# Substitutions in a minibinder against a Post-SET domain-containing protein

The target, a Post-SET domain-containing protein from Actinomycetota: MNREERIGMNEAVFRDVNERIQDVASAFDLTKEPLDLICECGDASCVERISLTRDEYERVRAESHLFAVASGHVAPDVEEVVETRSGYDVVRKFKGAPAEIAQKTDPRSGS

The starting binder, 64 residues long: NLEALKERARGLSREEVRRLFRQEIIRILAEAMPEWGRDIADGRAPSSEPFRALARLLAIFRRQ

Modelled complex:
Amino acid sequence: MNREERIGMNEAVFRDVNERIQDVASAFDLTKEPLDLICECGDASCVERISLTRDEYERVRAESHLFAVASGHVAPDVEEVVETRSGYDVVRKFKGAPAEIAQKTDPRSGS
Amino acid sequence: NLEALKERARGLSREEVRRLFRQEIIRILAEAMPEWGRDIADGRAPSSEPFRALARLLAIFRRQ
């Protein structure tokens, strides 16, 4: 697996974890406050946590190619920072293999 | 499933709901590891990819 594929698969796993955390928070009616989620960068050693409100999280999930990473955790060979917030950055995958992996692994798409 | 979680949370205090939420986060992290845990069971070296990050996060959450 090349670097682009490895990063994309890691981010998809971290996104899936965050989606499930958000689902449970909604079930417990805990989404009125920011949630502690995990950084969605492709670094297998990253244990950083990020804090997003539900509205912030849903904006990231609105496109399959967007991910939320800890500040400065962008991988500039596969993605660009499109928004900087306090404590996290929103990144968008470049067209090509990075975007395709993000699209194929998005649990919200393909229905 | 989420409907069962809603039912378990019914009538609980906010502190009890937060403890249950933490338990569910631990479950989510543990469930995210089974695919890579098979490499270990098959005698392969564990991948340094997602498994290490998830294992570290799980350990952090369990210490709390």

The site centers on a target helix with a hydrophobic face running through V13, F14, V17, I21, V24 and F28. The binder's first two helices cover the F28 end, while its third covers the V13 end and reaches target I38, A44, V47 and R49.

All structures and binding outcomes here are computed rather than measured. Each design is built on the best so far, called the reference, and compared with it.

## W36I

Q: What's the likely effect of W36I?

A: Likely a gain in binding, making this the reference. Isoleucine in binder helix 2 touches target V13, as tryptophan does, so a smaller hydrophobic group seems sufficient. The contacts don't explain the gain: the only addition brings binder E35 near the like-charged target D16.

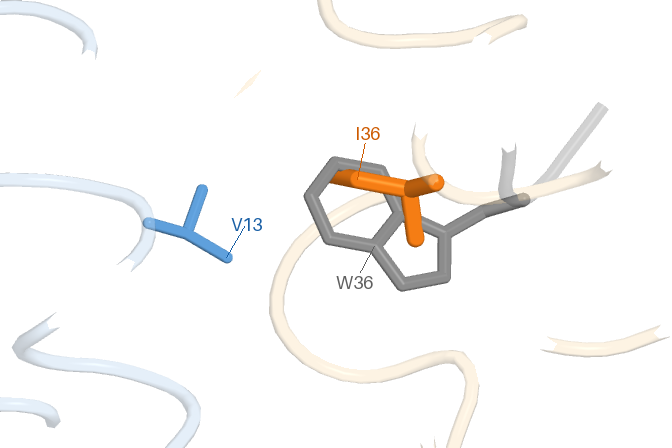
W36I beside target V13, with the old side chain overlaid in gray, the new one orange and target residues blue. Dashes in these pictures mark polar contacts in a single prediction; some don't hold up in repeat predictions, and the text doesn't count them.

## V17R, F21N and P50M

Q: What's the binding verdict on V17R, F21N and P50M?

A: Unfavorable: much weaker predicted binding, with no reliable placement on the target. In the reference, which stays, binder V17 and F21 cover target F28 and L30, while binder P50 meets target N10 and V13. No single substitution can be blamed from this design.

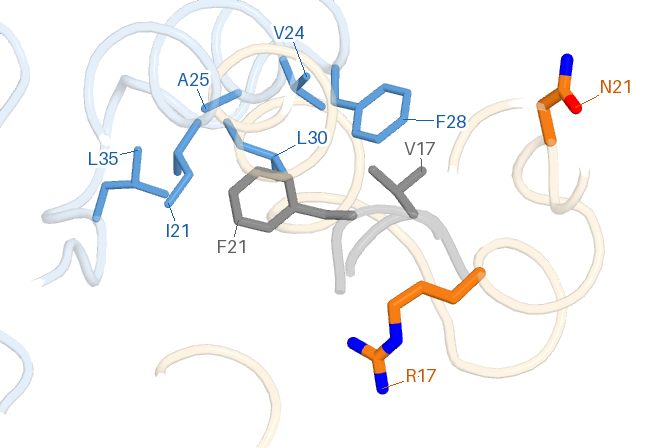
F21N and V17R overlaid on the reference pose, near target F28 and L30.

## F21N, P50M and F61W

Q: Is the binder worse than the reference after F21N, P50M and F61W?

A: Yes, it is predicted to bind far worse and is dropped. Binder F61 ordinarily rests against target R49, but this complex is too uncertain to show new contacts. Suspicion falls on F21N and P50M, both shared with the previous design.

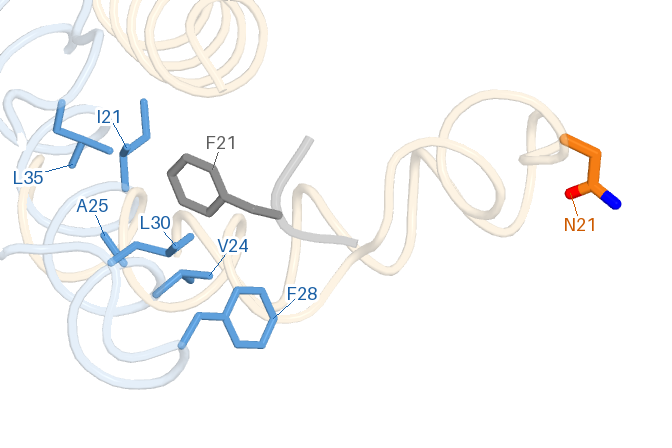
F21N overlaid on the reference pose, near target I21, V24 and L35.

## F21N

Q: Is binding worse or better with F21N alone?

A: Far worse, by prediction, so the reference stands. Binder F21, in helix 2, nestles among target I21, V24, A25, F28, L30 and L35. Small, polar asparagine yields no trustworthy pose, suggesting that this version of the binder depends on that hydrophobic packing.

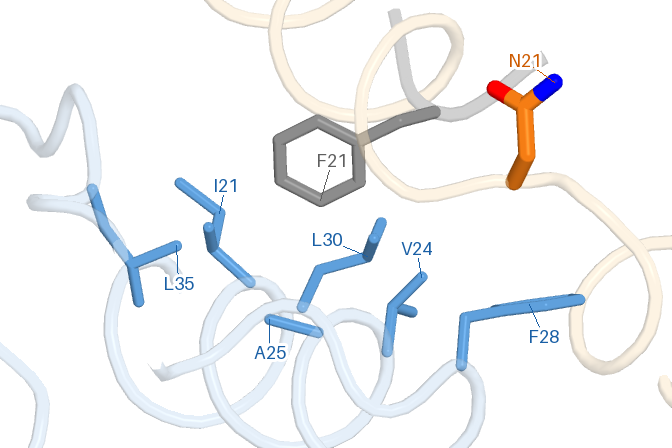
F21N among target I21, V24, A25, F28, L30 and L35.

## F61W

Q: F61W alone: good idea or bad idea for binding?

A: Good idea: predicted affinity rises, and the substitution is kept. Near the end of binder helix 3, tryptophan retains target R49 and adds target I38. Its larger ring plausibly spans both side chains and buries more hydrophobic surface.

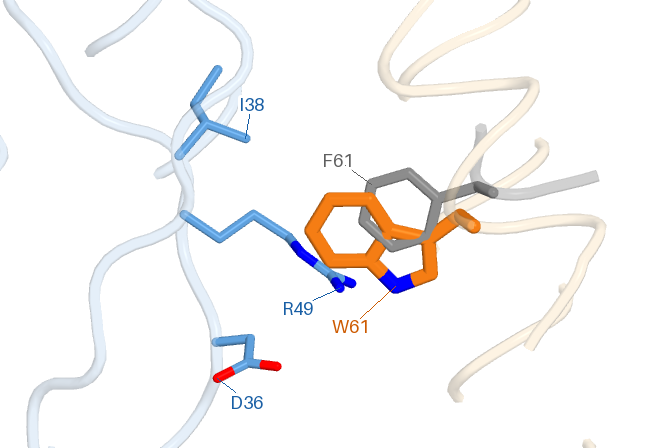
F61W beside target D36, I38 and R49.

## P46Y, P50L and A53I

Q: Could P46Y, P50L and A53I cost the binder some grip?

A: Yes, the modelled grip loosens, and the reference stays. Binder Y46 keeps target M1 and M9, and binder L50 keeps target N10, V13 and F14. Binder I53 touches target F14 and A44 but lacks alanine's backbone hydrogen bond to A44. Binder L54 also loses target F14, and binder W61 loses target I38, so added bulk may displace helix 3.

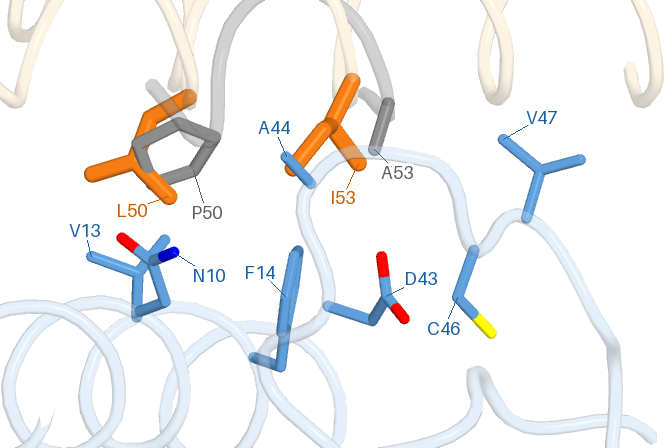
A53I and P50L near target N10, V13, F14 and A44.

## A9G, F21N and P34A

Q: What's the likely effect of A9G, F21N and P34A?

A: Likely a gain in binding, and all three enter the reference. Binder G9 only grazes target F28, binder N21 retains just target F28 and L30, and binder position 34 still makes no lasting contact. Binder R56 gains a hydrogen bond to the backbone of target A44.

These contacts hardly explain the gain. Since F21N alone fares so poorly earlier, its effect apparently depends on the rest of the binder, which now includes G9, A34 and W61.

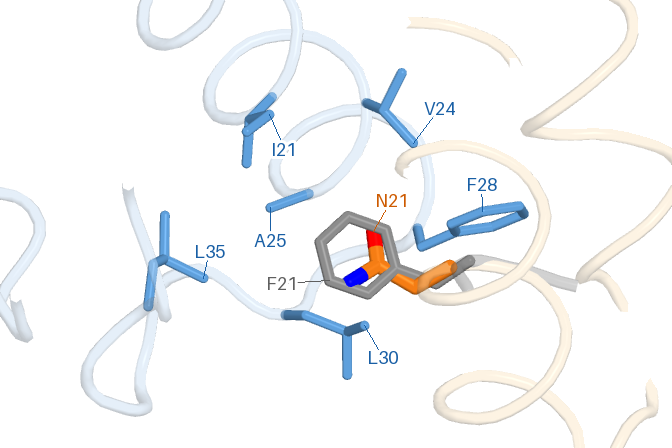
F21N with target A25, F28, L30 and their neighbors.

## V17R

Q: What's the binding verdict on V17R alone?

A: Unfavorable: much weaker computed binding, so it is set aside. Valine in binder helix 2 lies against target F28 and L30, whereas arginine gives no dependable pose. A long, charged side chain may be hard to accommodate in this particular background.

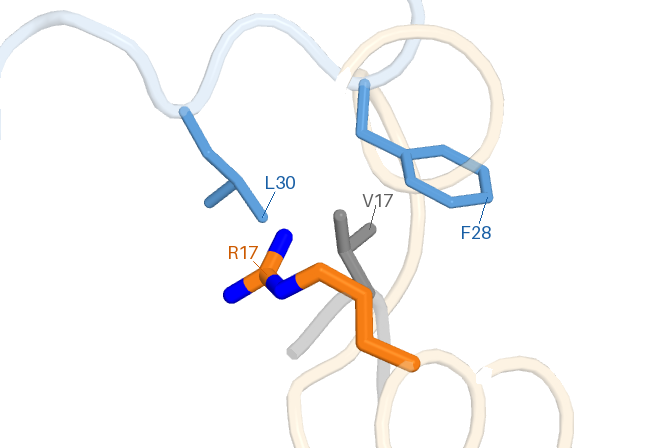
V17R overlaid on the reference pose, beside target F28 and L30.

## I28M, R56A and Q64W

Q: Is the binder worse after I28M, R56A and Q64W?

A: Yes, it is predicted to bind far worse, and none is kept. In the reference, binder I28 meets target R20, I21 and V24, while binder R56 and Q64 hydrogen-bond to target A44 and R49 respectively. Losing those bonds could matter, but the new placement is too uncertain to tell.

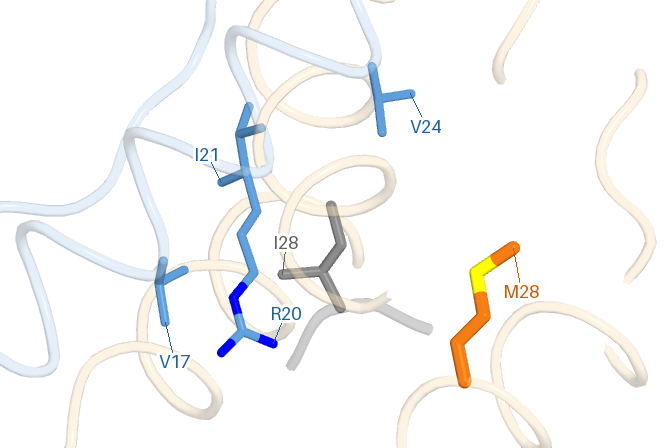
I28M overlaid on the reference pose, near target V17, R20, I21 and V24.

## L2I, A53G and L57F

Q: Is binding worse or better with L2I, A53G and L57F?

A: Far worse in the prediction, which finds no convincing complex, so the reference holds. There, binder L2 touches target D23, V24 and A27; binder A53, target F14 and A44; and binder L57, target I38 and V47. Glycine might destabilize helix 3, or phenylalanine might crowd its neighbors, but neither is tested alone.

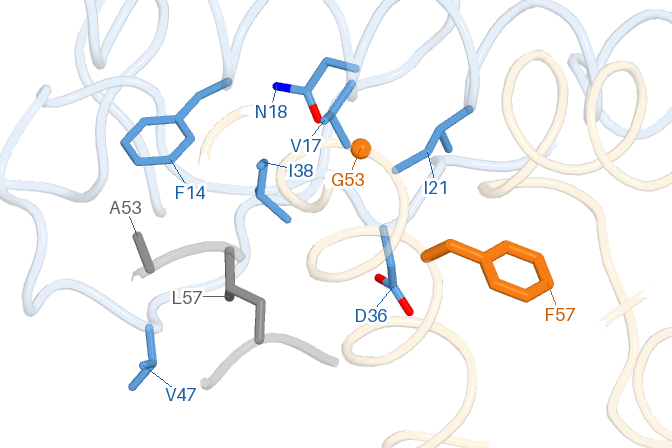
L57F and A53G overlaid on the reference pose, near target F14, I38 and V47.

## V17R, P46G and P50M

Q: V17R, P46G and P50M: good idea or bad idea?

A: Good idea: expected affinity rises, and this becomes the reference. Where binder P50 touches only target V13, flexible methionine also reaches N10, F14 and A44. Binder R17 keeps valine's contacts and hydrogen-bonds to the backbone of target F28, while binder N21 bonds to that of target A25.

In exchange, binder loop residue G46 releases target M1, and binder E49 loses its polar links to target R6 and N10. Given V17R's result alone, one or both companions probably make it acceptable.

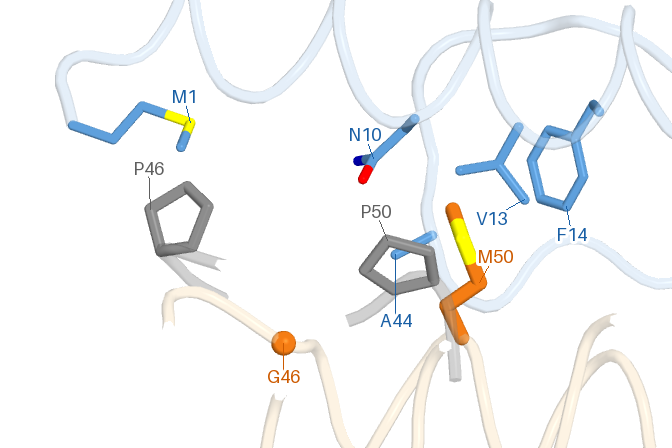
P50M and P46G with target M1, N10, V13, F14 and A44.

## R17L

Q: Could R17L cost the binder some grip?

A: No, the modelled grip stays about the same, and R17 remains. Leucine still covers target F28 and L30. The hydrogen bonds to target F28 and A25 disappear, while binder R14 gains one to the backbone of target D29, perhaps compensating.

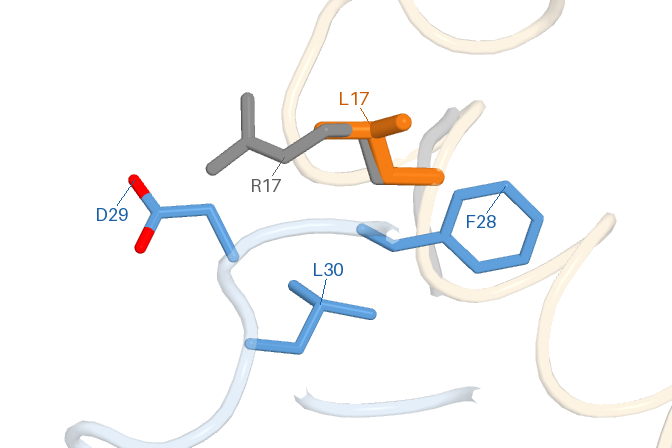
R17L beside target F28, D29 and L30.

## K6R, N21F and M50I

Q: What's the likely effect of K6R, N21F and M50I?

A: Likely a loss in binding, leaving the reference unchanged. Binder R6 keeps target A27, and binder F21 regains its broad hydrophobic patch, but binder I50 loses target F14 and A44. Isoleucine's shorter reach may be responsible, although the three effects cannot be separated.

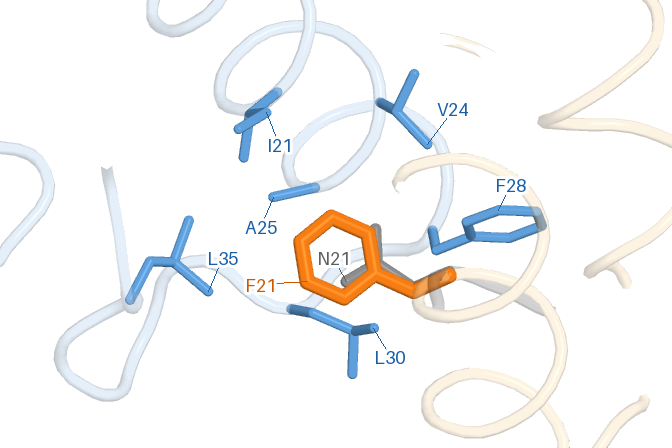
N21F among target I21, V24, A25, F28, L30 and L35.

## N21D, A53Y and R56G

Q: What's the binding verdict on N21D, A53Y and R56G?

A: Unfavorable: much weaker predicted binding and no credible pose, so all are discarded. Aspartate cannot donate asparagine's hydrogen bond to target A25. Tyrosine may be too large where alanine meets target S45, and glycine removes the side chain touching target V47. Any of these could contribute.

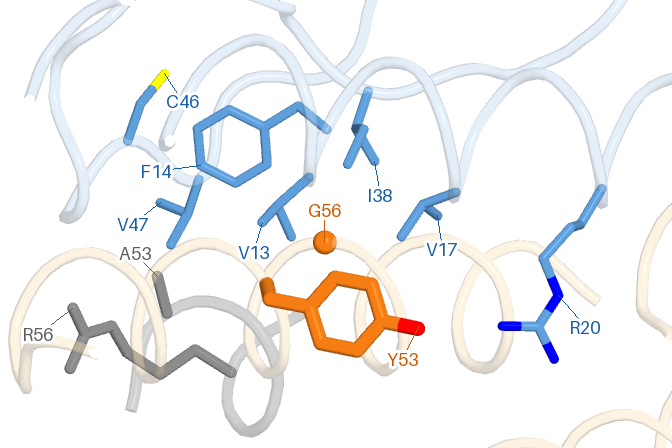
A53Y and R56G overlaid on the reference pose, near target F14, C46 and V47.

## I25V, M50L and R56E

Q: Is the binder worse after I25V, M50L and R56E?

A: No, it is expected to bind about the same, and the reference stays. Binder V25 still meets target I21, and binder E56 still meets target V47 despite the reversed charge. Binder L50 loses target N10 but retains V13, F14 and A44, which may be the packing that matters.

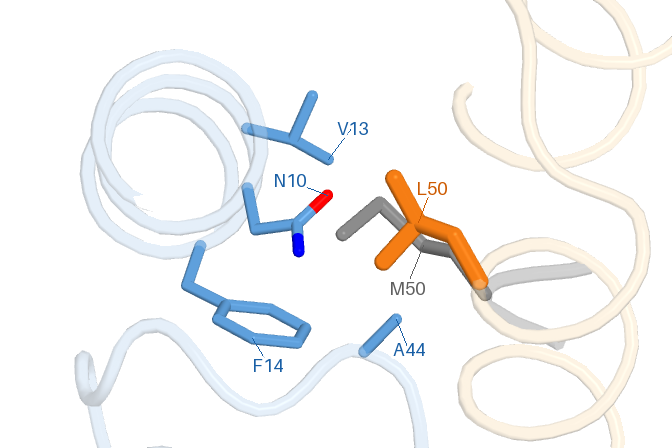
M50L beside target N10, V13, F14 and A44.

## K6Y

Q: Is binding worse or better with K6Y?

A: Neither: predicted binding is essentially unchanged, and K6 stays. Lysine in binder helix 1 rests on target A27, which tyrosine scarcely brushes, suggesting that this contact contributes little.

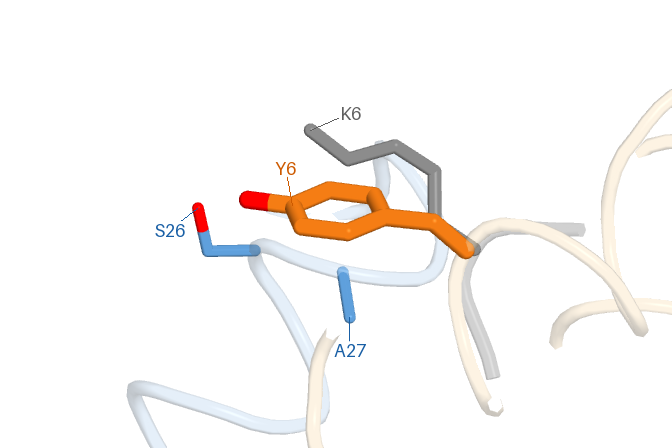
K6Y beside target S26 and A27.

## What this target wants

The best design carries A9G, V17R, F21N, P34A, W36I, P46G, P50M and F61W, and is predicted to bind far better than the start.

Its sequence: NLEALKERGRGLSREERRRLNRQEIIRILAEAMAEIGRDIADGRAGSSEMFRALARLLAIWRRQ

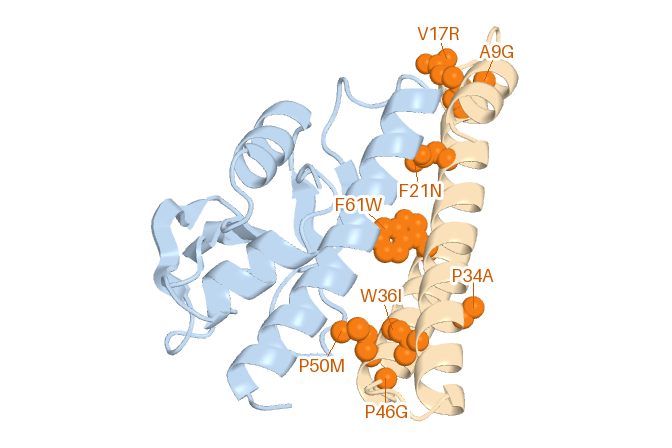
The final complex, with the target pale blue, the binder pale orange and substituted side chains as orange spheres.

The predictions favor hydrophobic cover along the target helix, supplied by binder L2, L5, L20, I25 and I28. Salt bridges flank it, joining binder R14 and R18 to target E33, and binder E31 to target R20.

The clearest individual preferences are isoleucine over tryptophan at binder position 36, and tryptophan at 61, which joins binder L57 against target I38. At binder position 50, methionine or leucine reaching target F14 and A44 appears suitable. Beside target F28 and L30, binder position 17 accepts arginine or leucine and 21 accepts asparagine in the final background, although R17 and N21 each fail when introduced alone earlier.

The predictions therefore caution against moving those polar residues into another background unchecked. They also favor keeping binder A53: every design replacing it fares worse, though always with other substitutions present.